# Mutating a minibinder against a DUF4325 domain-containing protein

The target is a DUF4325 domain-containing protein from Alphaproteobacteria.

Target sequence: MTDINLFELTGDGAVRNLTGHERGVEARVRYDLEKLDEVQEPVRVIVPESVYTLTPSFFQGMFAESVRKLGETFLTHYRFDASALIMRQVQRGISSANMQRGSLLQH

Starting binder sequence: SEIMEMILSKSKAFKKIFEKLDKKGKKIMENMLNFRDMDSETDLRIVLDLASEELINKYGFDKKEVKKAMKDIVKIFRKWRAQ

Backbone model:
Amino acid sequence: MTDINLFELTGDGAVRNLTGHERGVEARVRYDLEKLDEVQEPVRVIVPESVYTLTPSFFQGMFAESVRKLGETFLTHYRFDASALIMRQVQRGISSANMQRGSLLQH
Amino acid sequence: SEIMEMILSKSKAFKKIFEKLDKKGKKIMENMLNFRDMDSETDLRIVLDLASEELINKYGFDKKEVKKAMKDIVKIFRKWRAQ
């Protein structure tokens, strides 16, 4: 099982809030989520205690494509090791990605 | 934190909310409202929406009081960035 640890995005814990669509896209590239979307094994996403937000824009940059590809299996493939606070924000990000699905599918 | 001390000194509305939070709630607010993490006012407003939901839904604060506090924080952020 592959682990991706978002602590690497925090500057040794100085960053408490993961914000910004471009930062989300950079995280997606850093961890090669395009490839991880296609592997059969689950991916564990570790969100450390030092992180208190994953904003919708950050989540969209990092995971929106994965949500579209995996649909209902997104959370069984990407297994978040995170607080309840962060999990509520992940669910909001999934809902936002799904709301955009119709318009993005027309491209 | 330095940012939280500034917010508390400049917003009576937020100070009233913060003083009523338990230790866990105070820690959450202190860490979520870290201005140094924000690239823009847009980032802050998104985080403030998340913080508002936590205060209203988890801690039961009045929506109007929370909204007033968040408007204060936006003004404080603007001044802080202008330095």
């Amino acid at each position: 099982m592959t682990d991706i640890n978002l602590f690497e995005l925090t500057g040794d814990g100085a960053v408490r809030n993961l914000t910004g669509h471009e930062r989300g896209v950079e995280a997606r590239v850093r961890y090669d989520l395009e490839k991880l979307d296609e592997v059969q094994e689950p991916v564990r996403v570790i969100v450390p205690e030092s992180v208190y937000t994953l904003t919708p824009s950050f989540f969209q940059g990092m995971f929106a494509e994965s949500v579209r590809k995996l649909g209902e299996t997104f959370l069984t493939h990407y297994r978040f090791d995170a607080s309840a606070l962060i999990m509520r924000q992940v669910q909001r990000g999934i809902s936002s990605a799904n709301m955009q699905r119709g318009s993005l599918l027309q491209h | 934190s330095e940012i939280m001390e500034m917010i508390l000194s400049k917003s009576k509305a937020f100070k009233k909310i913060f003083e009523k939070l338990d230790k866990k709630g105070k820690k959450i607010m202190e860490n979520m409202l870290n201005f140094r993490d924000m690239d823009s006012e847009t980032d802050l407003r998104i985080v403030l929406d998340l913080a508002s939901e936590e205060l209203i839904n988890k801690y039961g604060f009045d929506k109007k009081e929370v909204k007033k506090a968040m408007k204060d924080i936006v003004k404080i952020f603007r001044k802080w960035r202008a330095q």

All structures and binding outcomes here come from computational predictions of the complex, not from measurements.

1. K58Q, in helix 4 of the binder, is predicted to boost binding greatly over the starting design, our initial reference. The lysine puts a positive charge close to the target's R88, which is also positive, whereas neutral glutamine rests against that arginine. Relief of repulsion is the likely benefit. Other contacts shift too: the binder's I28, N34 and L50 pick up the target's L85, R16 and T55, respectively, while its M32 and L50 lose contact with target T53. The K58Q variant becomes the reference.

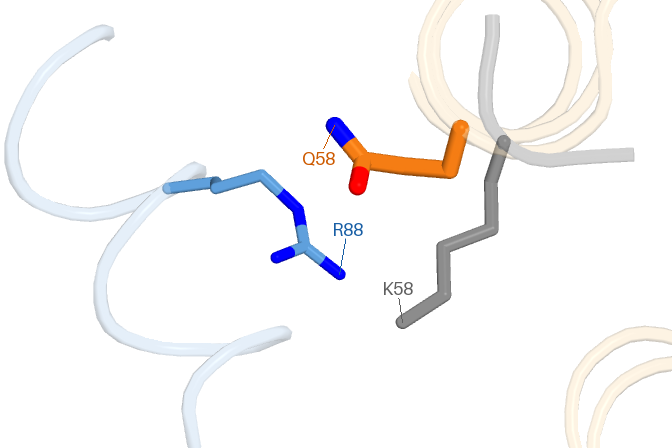
K58Q beside target R88, with the old side chain in gray, the new one in orange and the target residue in blue. Dashes in these pictures mark polar contacts in a single prediction; a bond that most other predictions lack is treated as absent in the text.

2. D37W is predicted to diminish binding sharply. From a binder loop, the aspartate lies against the target's V15 and N17 and hydrogen-bonds to N17 and to the backbone of R16 and N17. A small carboxylate is well suited to accepting bonds from backbone NH groups, a job that bulky tryptophan cannot do. That probably accounts for the drop, although the variant cannot be placed reliably on the target, so its contacts are unknown. D37 stays.

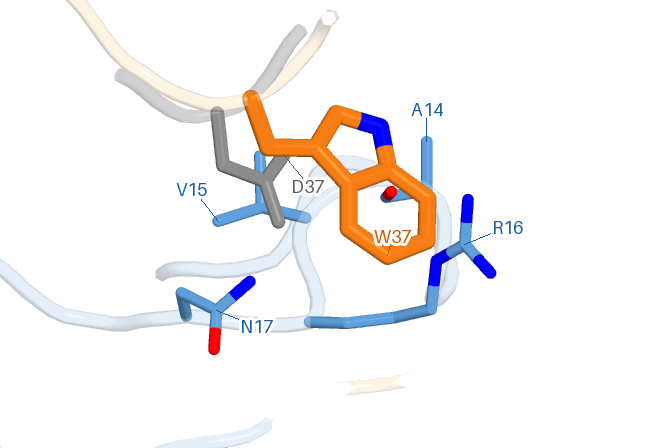
D37W, with the variant laid onto the reference's pose beside target A14, V15, R16 and N17.

3. With D39E, predicted binding is about the same as for the reference. This binder loop position forms a salt bridge with the target's R23 either way, and the longer glutamate also leans against the arginine. Both acids seem able to reach their partner, and the added contact brings no evident advantage, so the reference keeps D39.

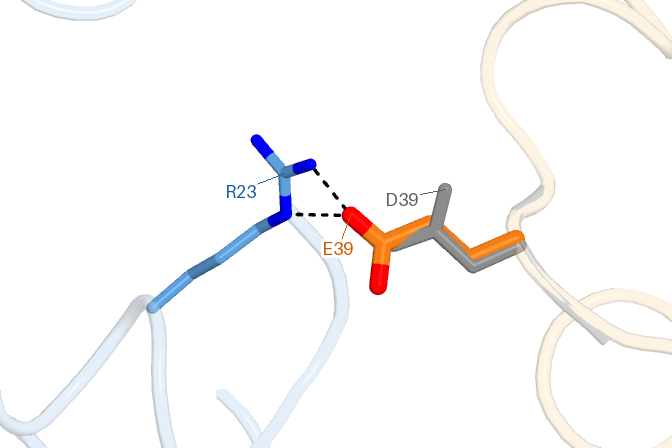
D39E next to the target's R23.

4. T42H leaves predicted binding essentially unchanged. Although the position lies in the binder's helix 4, which supplies much of the interface, neither threonine nor histidine touches the target consistently. The mutation is set aside.

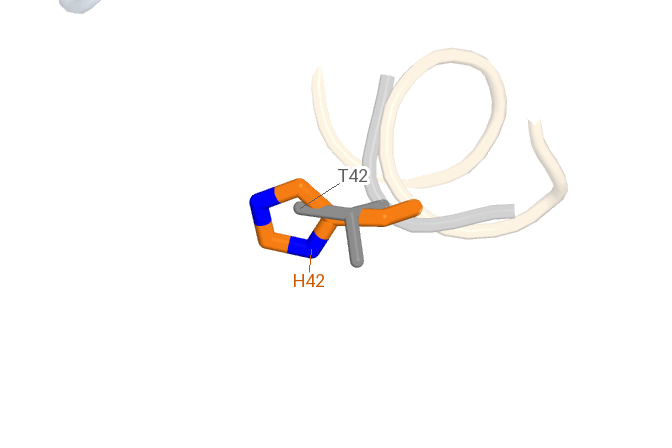
T42H, with no target residue near enough to be drawn.

5. M32T, in binder helix 3, is predicted to diminish binding by a wide margin. In the reference, the backbone of M32 hydrogen-bonds to the target's N17. With threonine, the binder sits differently and the residue only grazes target R16 and N17. The contacts alone do not explain this, since threonine has the same backbone groups. Perhaps its short, β-branched side chain, less favorable in a helix, disturbs the local structure that presents that backbone. M32 is retained.

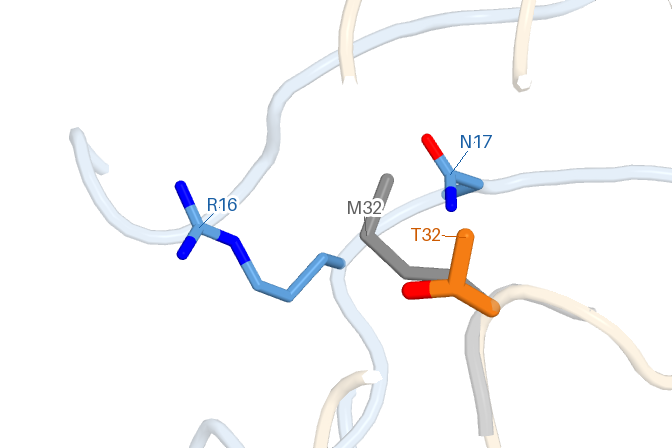
M32T near target R16 and N17, with the old binder laid onto the new pose.

6. A82S has little effect on predicted binding. The site is in helix 5, near the binder's C-terminus, and neither residue has a lasting contact with the target. Elsewhere, binder N34 stops packing against target R16, apparently at little cost. The reference stands.

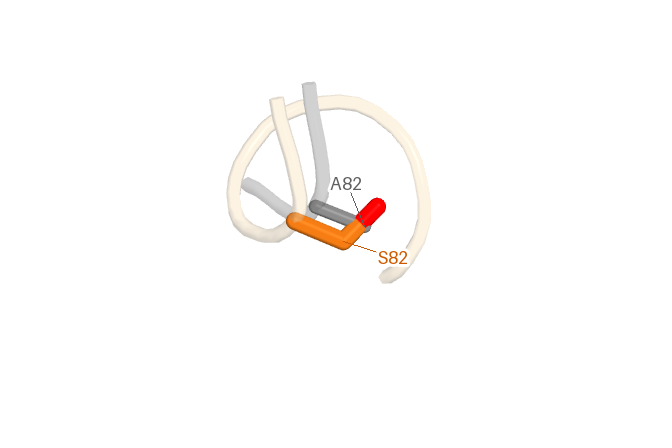
A82S, with no target residue within drawing range.

7. I46E, in binder helix 4, is predicted to give binding a large boost. Isoleucine simply rests against the target's T55. Glutamate fits against target T55, P56 and S57, hydrogen-bonding to the T55 and S57 side chains and to the S57 backbone, while binder L50 gives up its contact with target P56. Hydroxyl and backbone groups offer bonds that a hydrocarbon side chain cannot make, so supplying a polar partner probably explains the gain. The reference is now K58Q/I46E.

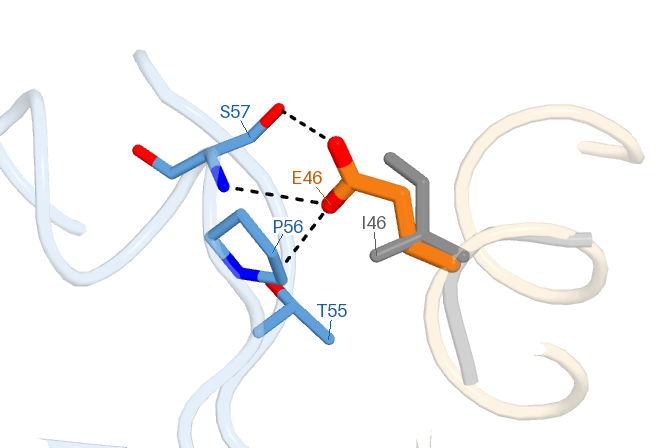
I46E alongside the target's T55, P56 and S57.

8. Predicted binding holds steady with K64E. The mutation reverses a charge in binder helix 5, but neither side chain engages the target in a sustained way, which is presumably why the reversal matters so little. K64 remains.

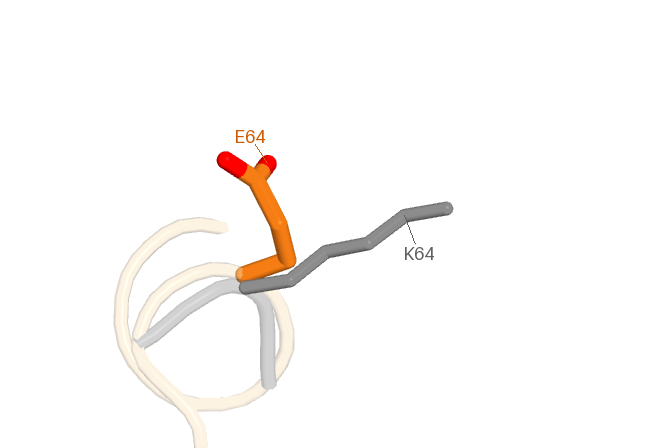
K64E, with no target residue close enough to show.

9. N34H makes no appreciable difference to predicted binding. The asparagine, in a binder loop, only brushes the target's A14, R16 and N17, while histidine settles against R16. A firmer contact in a model need not make a better design, and this one is not carried forward.

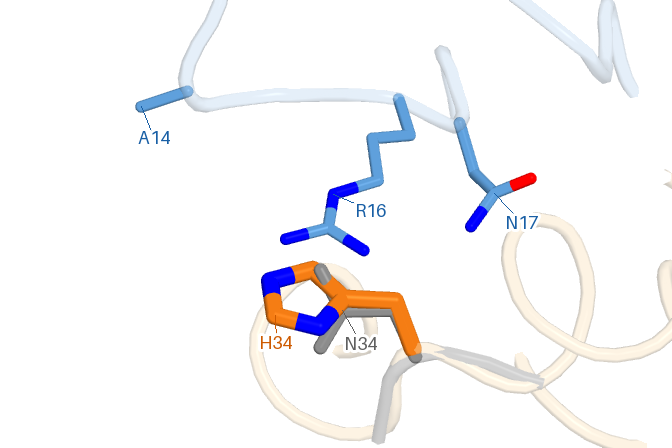
N34H near the target's A14, R16 and N17.

10. The M38I variant is expected to bind about as well as the reference. In the binder loop, methionine lightly touches the target's N17 and T19, and isoleucine skims only N17. Hydrogen bonds from the backbone of binder N31 to target N17, and from that of binder D37 to target T19, also disappear, suggesting that these particular bonds are dispensable. The reference keeps M38.

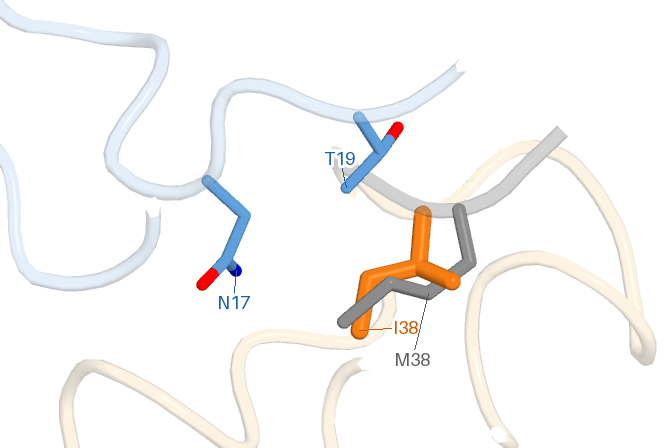
M38I beside the target's N17 and T19.

11. D43N, in binder helix 4, is predicted to be roughly neutral for binding. Aspartate both touches and hydrogen-bonds to the target's T19, whereas asparagine keeps the contact without the bond. Neither that bond nor the negative charge appears essential, but with nothing gained, D43 stays.

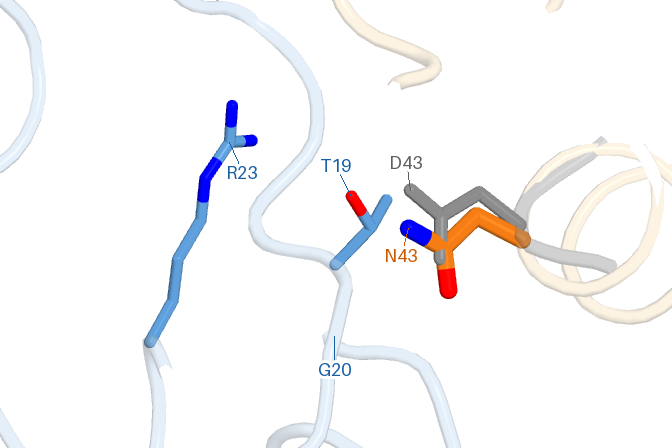
D43N with the target's T19, G20 and R23.

12. D49R scarcely moves predicted binding. The aspartate in binder helix 4 has only a glancing contact with the target's R92, and arginine brings a positive charge near it. Like charges might be expected to hurt, as they seem to at binder position 58, but a flexible side chain at this marginal contact may have room to accommodate them. The mutation is not kept.

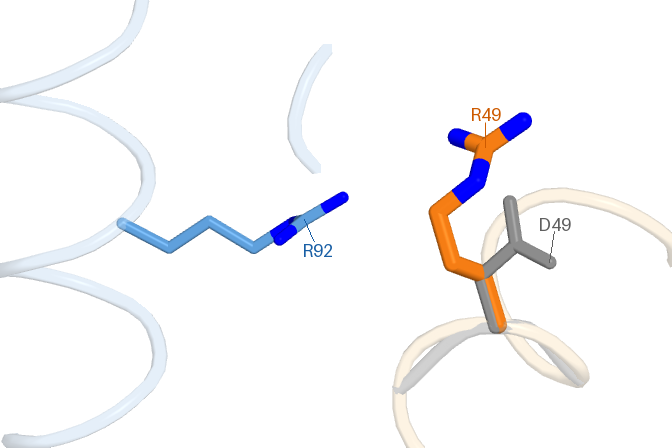
D49R close to the target's R92.

13. For E53Q, also in binder helix 4, predicted binding stays level. Glutamate lies against the target's R92 and forms a salt bridge with it, while glutamine hardly reaches it. However, the binder's D49 now forms its own salt bridge with R92, which may make up for the loss. The reference retains E53.

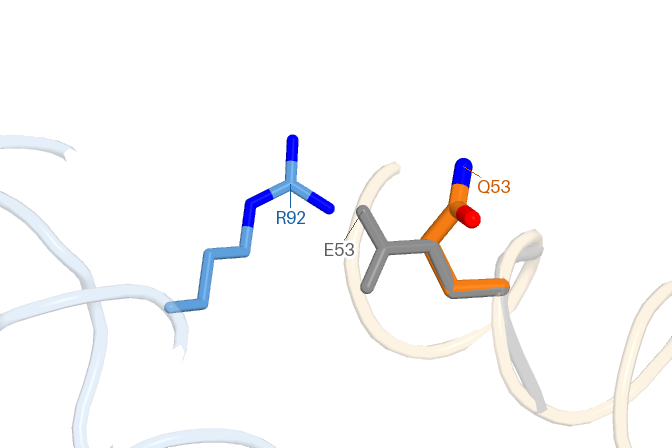
E53Q and the target's R92.

14. E53D is predicted to neither boost nor diminish binding noticeably. The shorter acid keeps the salt bridge with target R92 but loses the packing against it. Read with the previous round, this suggests that the exact side chain matters little here, at least while some binder acid pairs with R92. E53 again stays.

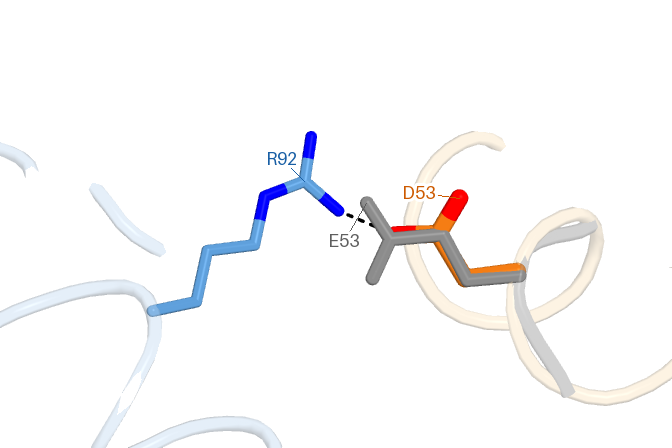
E53D beside the target's R92.

15. A13E leaves modelled binding much as it is. Neither alanine nor glutamate at this site in binder helix 2 makes a persistent contact, so the new charge has no obvious partner on the target. The reference is unchanged.

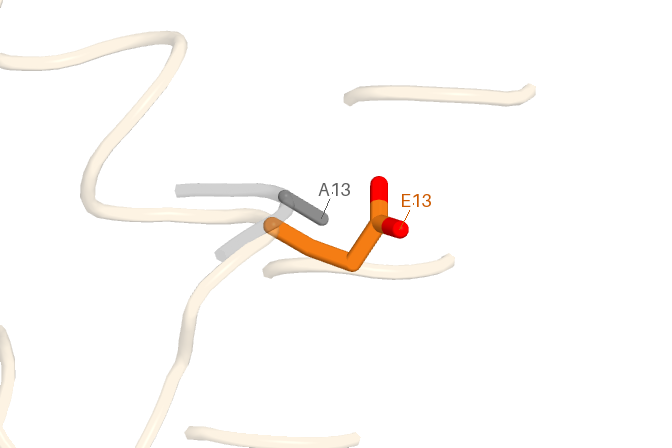
A13E, with no target residue near enough to appear.

16. With E46Q, predicted binding is on a par with the reference. Glutamine no longer packs against target S57, but it still contacts T55 and P56 and preserves the hydrogen bonds to T55, S57 and the S57 backbone. Because the amide is neutral, this round points to hydrogen bonding, more than charge, as the advantage over isoleucine. E46 is kept.

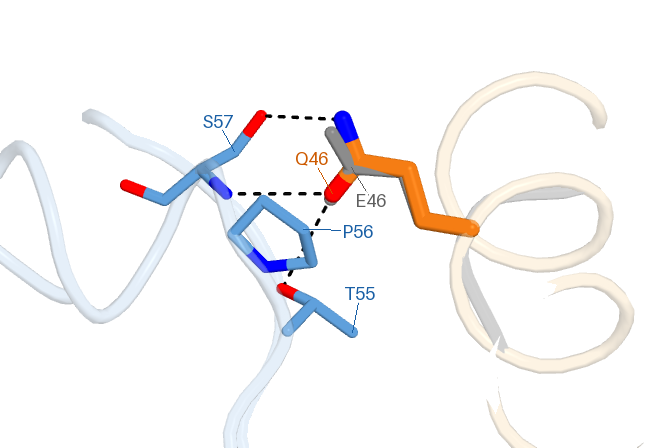
E46Q alongside the target's T55, P56 and S57.

17. D43E produces no clear change in predicted binding. Glutamate maintains the contact and hydrogen bond with target T19, reaches G20 and adds a salt bridge with R23. The extra contacts bring no evident benefit, possibly because that arginine already has a partner in the binder's D39. The mutation is not adopted.

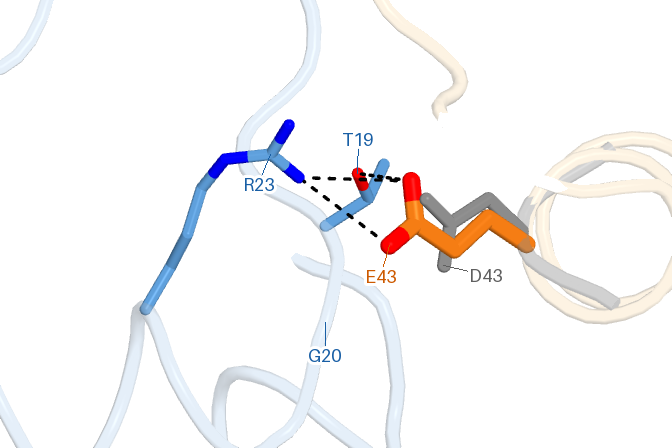
D43E near the target's T19, G20 and R23.

The best design in the series is K58Q/I46E, which has a confidently modelled interface and is predicted to bind far better than the starting design.

Final binder sequence: SEIMEMILSKSKAFKKIFEKLDKKGKKIMENMLNFRDMDSETDLREVLDLASEELINQYGFDKKEVKKAMKDIVKIFRKWRAQ

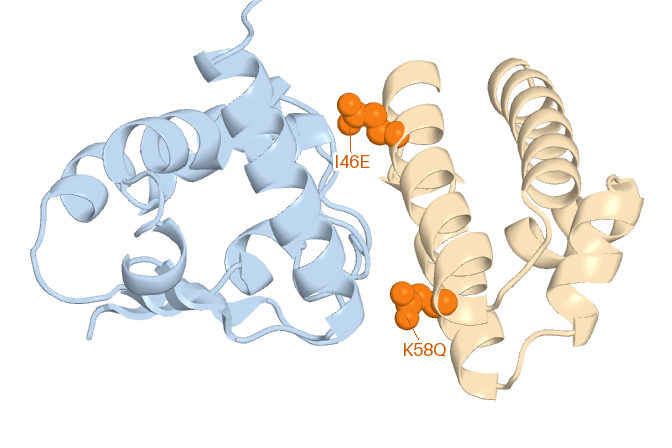
The final complex, with the target in pale blue, the binder in pale orange and the K58Q/I46E side chains as orange spheres.

What does this target want from a binder? The predictions favor a hydrogen-bonding side chain, glutamate or glutamine, at binder position 46, facing the target's T55, P56 and S57. At binder position 58, next to target R88, they favor neutral glutamine over lysine. They also favor keeping the binder's small, acidic D37 and its M32 against the target loop around R16 and N17.

The rest of the modelled interface combines packing with polar contacts. Binder I28 meets target Y52 and L85, binder N31 hydrogen-bonds to target R16, binder L50 lies against target Q89 and R92, and binder E54 pairs with target R88, though no round tests these positions. The binder's D39, D43 and E53 face the target's R23, T19 and R92, respectively. Either acid serves at each, and an amide is tolerated at 43 or 53.

The predictions argue against a bulky aromatic at binder position 37, threonine at 32, a hydrophobic residue such as isoleucine at 46 and a positive charge at 58. They show little to gain from the extra contacts tried at 34, 39 and 43, or from mutations at positions that do not engage the target.